Side-chain changes in an antibody Fv designed against Yersinia pestis YPO2857

Target, the uncharacterized protein YPO2857 (possibly one domain of it): VPEPVASTPTMAELLQQPVYKARWQKMVKGQKNLPAWARKGAGTSGPYENITWGAQQYKVGSLCKPHDCSNNFMWVAFSNDKKHVWGLRVTVADKPEALDNPSKFATYQWLGRPNENIQAMLTAQLEKDPNWR

Starting Fv: VH: EVQLVQSGAEVKKPGSSVKVSCKASGYIFTTFFIHWVRQAPGQGLEWIGEINPKDGETKYNQKFKDRATLTVDKSTSTAYMELSSLRSEDTAVYYCARLLFLLGSVAFDVWGQGTLVTVSS VL: DIQMTQSPSSVSASVGDRVTITCKASQSIGKKLAWYQQKPGKSPKLLIYKGGNLFSGVPSRFSDSGSGTDFTLTISSLQPEDFATYFCQQDSGGLTTFGGGTKVEIK

In the starting model, CDR-H3 lay against the target's T44–P47 loop and strand residues S62–C64 and F73. CDR-H1 met the helix at A12–Q16, CDR-H2 met H67, and the heavy framework ran along P2–S7. The light chain reached S70, D129 and N131.

All structures and binding effects described here were predicted by computation, not measured. Numbering is sequential along each chain. Binder residues are marked heavy or light, and unmarked residues are the target's. Each design was built on and compared with the template, the best design so far.

1. Heavy G104→L was predicted to bind worse. This CDR-H3 position kept its backbone hydrogen bond to S70, and leucine added packing on F73 and W132. The extra contact did not help, possibly because it put a purely nonpolar group near the charged D129.

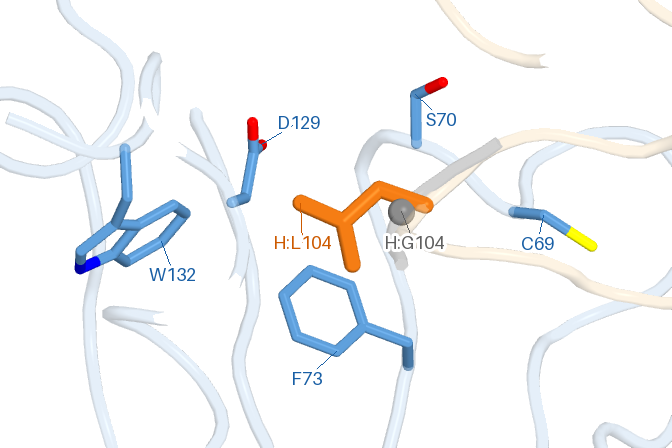
Heavy G104→L, with the old residue gray, the new one orange, and target S70, F73, D129 and W132 blue. Dashes in these pictures mark polar contacts in a single prediction; some don't hold up in repeat predictions, and the text doesn't count them.

2. Heavy L103→Y ranked lower. Leucine at this CDR-H3 position had rested on K128 and D129, and tyrosine kept both while reaching W75. These contacts did not explain the decline, though the hydroxyl may have been poorly accommodated.

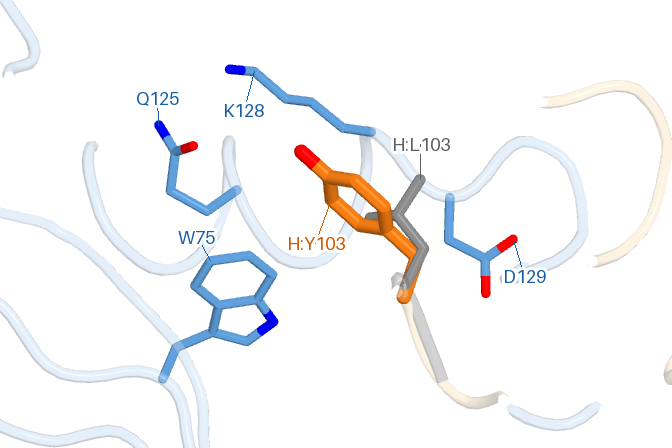
Heavy L103→Y beside target W75, K128 and D129.

3. With light S92→L, computed binding went up slightly. The CDR-L3 serine had made no stable contact, whereas leucine met target L99, plausibly forming a small hydrophobic patch. This design became the template.

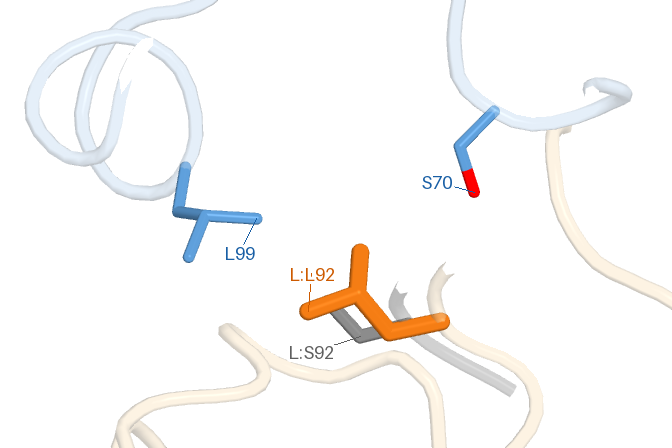
Light S92→L with target S70 and L99.

4. Heavy T31→W ranked far lower. The CDR-H1 threonine had sat against A12, E13 and Q16 of the helix. Tryptophan kept A12 but turned toward L15, G41 and A42, and framework hydrogen bonds to P2 and V5 disappeared. The ring was probably too large for this site.

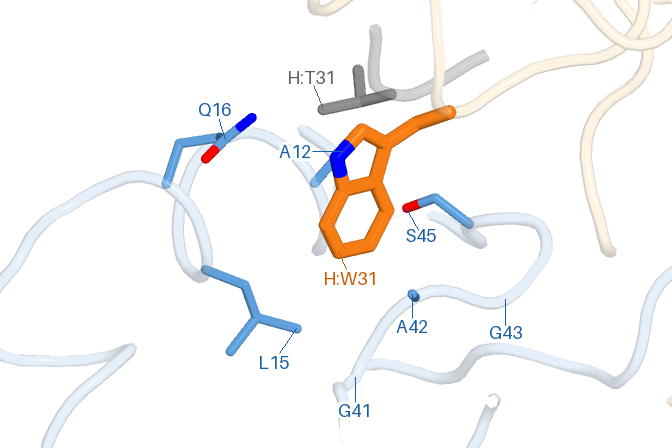
Heavy T31→W near target A12, L15, Q16, G41 and A42.

5. The predicted effect of light G30→V was negative. Valine in CDR-L1 packed against L99, which glycine had only grazed, but light L92 lost that same partner and heavy K59 left H67. The two light-chain side chains may have competed for one surface.

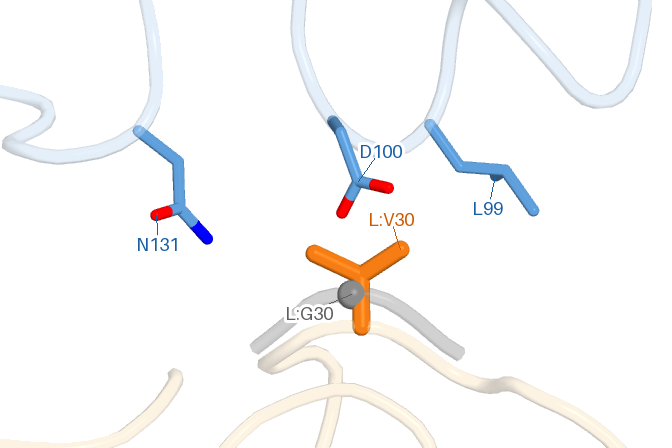
Light G30→V with target L99, D100 and N131.

6. Heavy L99→N was far less likely to bind, by the model. The CDR-H3 leucine had covered T44. With asparagine, the binder could not be placed reliably, so new contacts could not be assigned. A nonpolar side chain here may support the loop's shape.

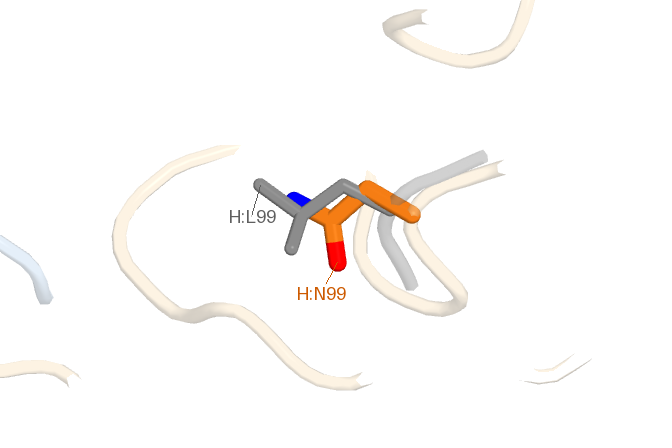
Heavy L99→N, with the old binder laid onto the new pose and no target residue near enough to draw.

7. Heavy F32→H + heavy E50→Y + light G30→V sent computed binding sharply down. Histidine still met T10, tyrosine preserved the hydrogen bond to H67, and valine reached L99, while heavy Q3 and heavy V5 lost P2. The valine had been unfavorable alone, but the shares of the other changes could not be separated.

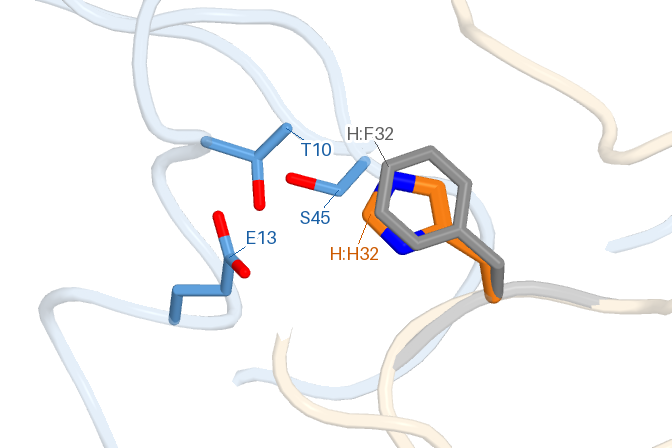
Heavy F32→H with target T10, E13 and S45.

8. Heavy I28→T + light G93→S + light G94→V ranked about level with the template and was not kept. In CDR-H1, threonine added a side-chain hydrogen bond to E13 but gave up Q16. In CDR-L3, serine found no lasting partner, valine settled on H67, and light L92 lost L99. Gains and losses may have cancelled.

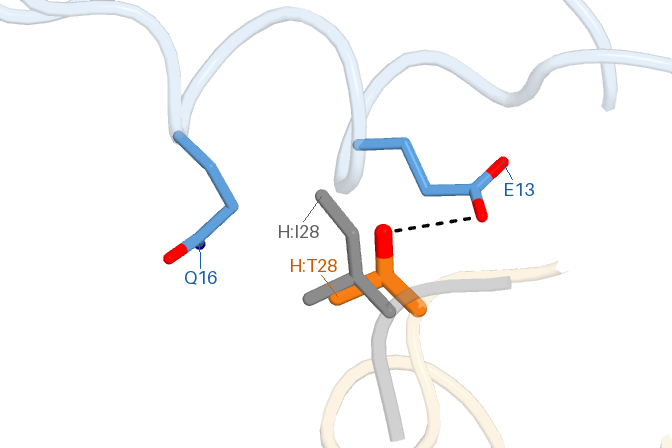
Heavy I28→T beside target E13 and Q16.

9. Heavy F101→V was predicted to bind far worse. The CDR-H3 ring had filled a pocket lined by T44, S45, S62, L63, C64, C69 and F73. Valine retained the backbone hydrogen bond with S45 but fell short of S62, L63, C69 and F73, probably leaving much of the pocket empty.

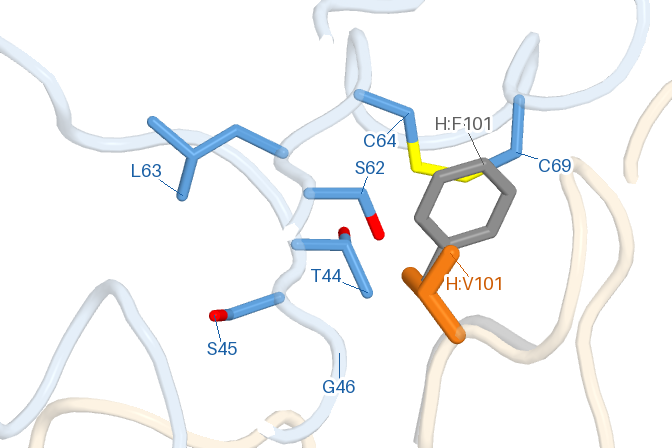
Heavy F101→V among target T44, S45, S62, L63, C64 and C69.

10. Heavy I28→V + heavy V110→N + light G94→L ranked lower. Valine preserved the helix contacts, and leucine found no steady partner. Asparagine, at the end of CDR-H3, lost the packing on V5, and framework hydrogen bonds to P2 and V5 also went. A looser hold on the N-terminal segment was a possible cause, though no change was isolated.

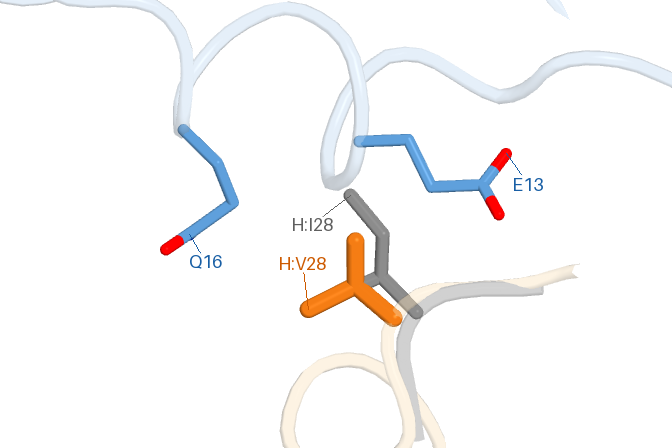
Heavy I28→V beside target E13 and Q16.

11. Light G94→S left computed binding essentially unchanged, and the template stood. Glycine had only brushed H67, and serine made no stable contact. Framework contacts with P2, P4 and V5 gave way to others with A6, suggesting that this segment could rearrange at little cost.

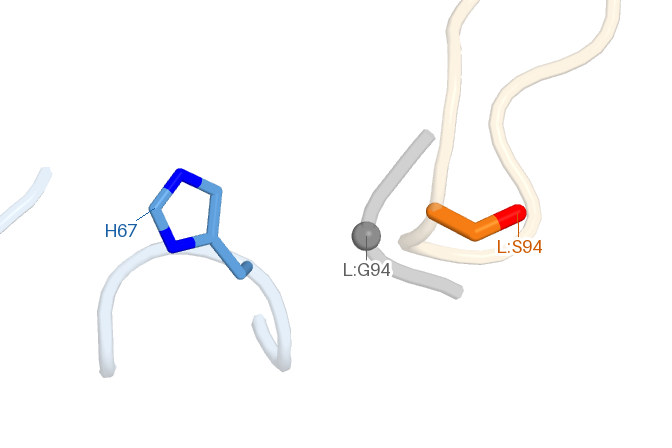
Light G94→S near target H67.

12. Heavy L100→P had a strongly negative predicted effect. Leucine had lain against G46 and P47, whereas proline only skimmed T44–G46, and the N-terminal contacts rearranged. Proline restricts the backbone and lacks an amide hydrogen, so it may have distorted CDR-H3 next to heavy F101.

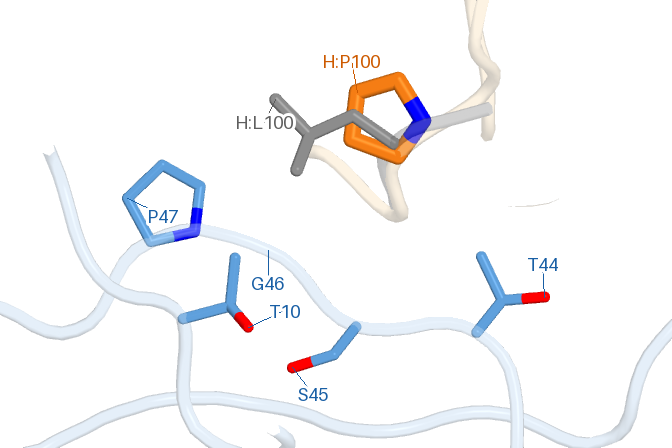
Heavy L100→P with target T10 and T44–P47.

13. Heavy K59→W + heavy L99→Y + heavy F101→Y was less likely to bind, by the model. The CDR-H2 tryptophan added a hydrogen bond to H67, and heavy Y101 still occupied the pocket, but heavy Y99 hardly reached T44. Heavy I28 lost its hydrogen bond to E13, and light L92 left L99. Poorer packing or a buried hydroxyl could have contributed.

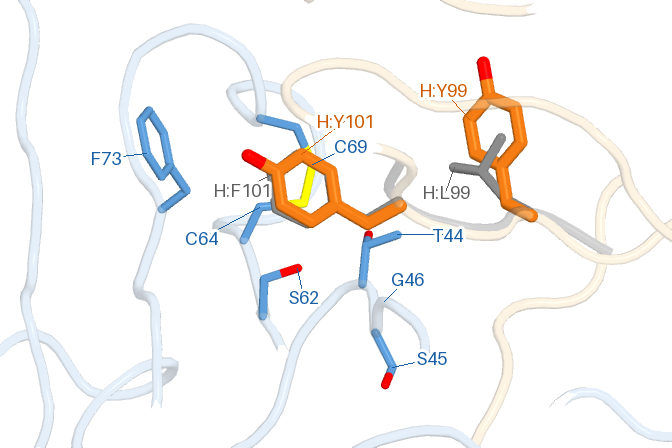
Heavy F101→Y and heavy L99→Y with target T44, S45, S62, C64, C69 and F73.

14. Heavy F32→W + heavy V106→M + light K31→Y ranked far lower. The positions kept their respective partners T10, C69 and N131, and the new rings hydrogen-bonded to E13 and N131. However, the binder moved on the target and lost framework bonds to P2 and V5. The added bulk may not have fitted the original arrangement.

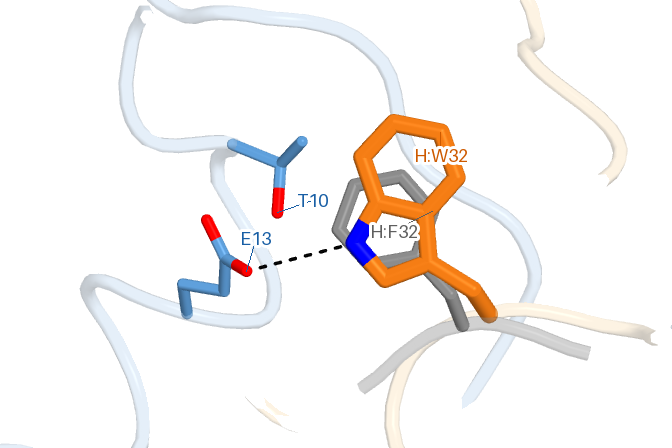
Heavy F32→W beside target T10 and E13.

15. For heavy T31→A + heavy L102→K + heavy V110→L, computed binding went down steeply. Alanine no longer reached Q16, lysine exchanged packing on P47 for a glancing contact with E49, and leucine failed to hold V5. Packing was lost at each position, so any of them might have been responsible.

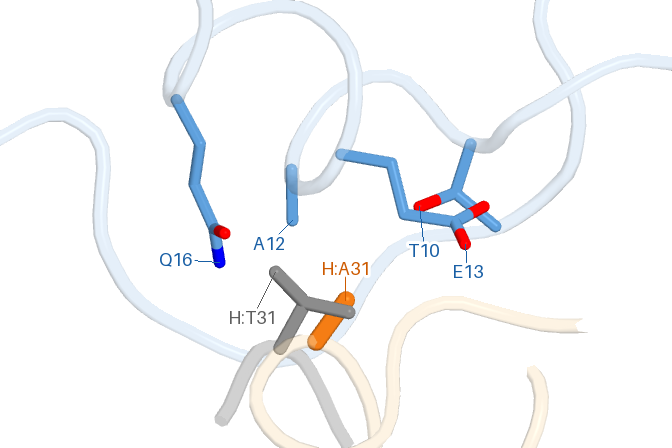
Heavy T31→A with target T10, A12, E13 and Q16.

16. The predicted effect of heavy L103→F was roughly neutral, and it was not carried forward. Phenylalanine packed against W75 and K128, which leucine only grazed in this template. The position seemed to tolerate a ring, consistent with the hydroxyl having been tyrosine's drawback in design 2.

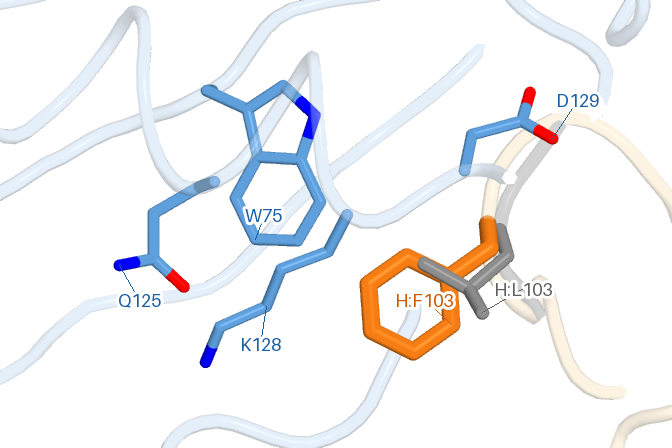
Heavy L103→F beside target W75, K128 and D129.

17. Heavy T31→V + heavy L100→I + light K32→F was predicted to bind better and became the template. Valine, shaped like threonine but nonpolar, kept A12, E13 and Q16. Isoleucine touched the T44–P47 loop more lightly than leucine had. The CDR-L1 phenylalanine retained S70 and added L99, while light S67 gained a hydrogen bond to D100. Hydrophobic cover of L99 was a plausible benefit, but none of the changes was tested alone.

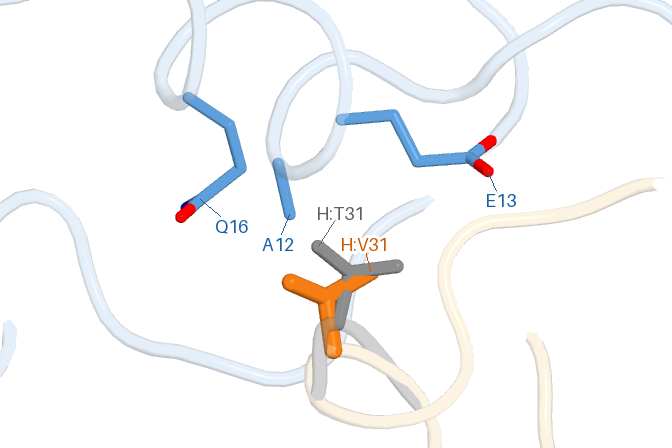
Heavy T31→V with target A12, E13 and Q16.

18. Heavy I100→V ranked about the same, and isoleucine was retained. Both side chains made only marginal contact with T44 and S45, which may explain why shortening mattered little, even though hydrogen bonds to P2 and S7 were lost elsewhere.

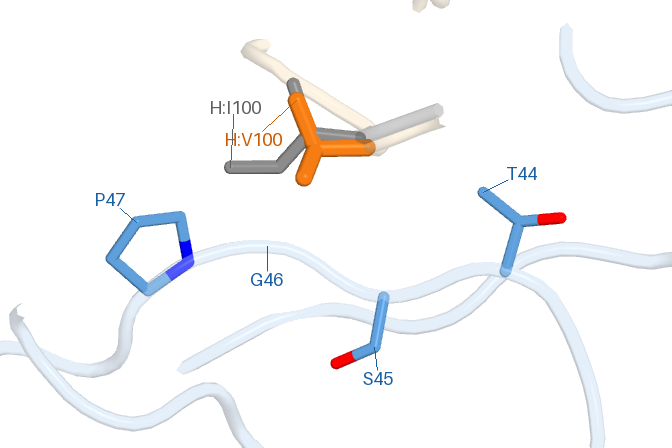
Heavy I100→V along target T44–P47.

19. Heavy G104→R ranked slightly higher and became the template. Glycine had by now only skimmed C69 and S70. Arginine hydrogen-bonded to the S70 backbone, lay against F73, P102 and W132, and formed a salt bridge with D129. That charge pairing may explain the difference from leucine in design 1, although the templates differed. Light K50 lost its packing on D129 and light S67 its bond to D100, perhaps limiting the gain.

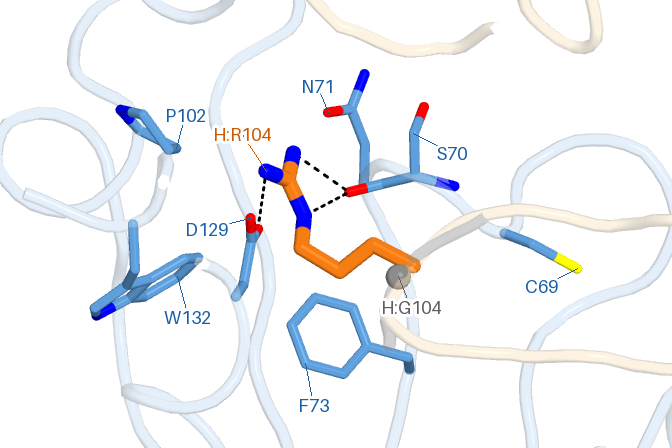
Heavy G104→R among target S70, F73, P102, D129 and W132.

Design 19 was the best overall, ranking far higher than the start with a confidently predicted interface. It carried heavy T31→V + heavy L100→I + heavy G104→R + light K32→F + light S92→L.

Final Fv: VH: EVQLVQSGAEVKKPGSSVKVSCKASGYIFTVFFIHWVRQAPGQGLEWIGEINPKDGETKYNQKFKDRATLTVDKSTSTAYMELSSLRSEDTAVYYCARLIFLLRSVAFDVWGQGTLVTVSS VL: DIQMTQSPSSVSASVGDRVTITCKASQSIGKFLAWYQQKPGKSPKLLIYKGGNLFSGVPSRFSDSGSGTDFTLTISSLQPEDFATYFCQQDLGGLTTFGGGTKVEIK

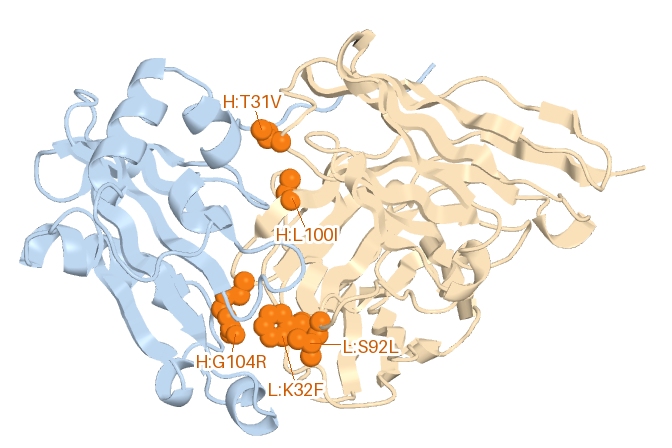
The final complex, with the target pale blue, the binder pale orange and side chains that differ from the start as orange spheres.

The predictions favored an interface centered on CDR-H3: phenylalanine at heavy 101 to fill the pocket by C64 and F73, leucine at heavy 99, a branched aliphatic residue at heavy 100, and arginine at heavy 104 to reach D129. Around this core, the preferred designs had a compact branched residue at heavy 31 against the helix and hydrophobic side chains at light 32 and light 92 against target L99. They also kept heavy F32, heavy E50, heavy L102 and heavy V110, which were varied only in combinations.

The predictions argued against a small residue at heavy 101, asparagine at heavy 99, proline at heavy 100 and a bulky ring at heavy 31. Less strongly, they disfavored tyrosine at heavy 103, leucine at heavy 104 and valine at light 30. Added contact alone was a poor guide, and appeared to help only where it suited the local chemistry and left the core in place.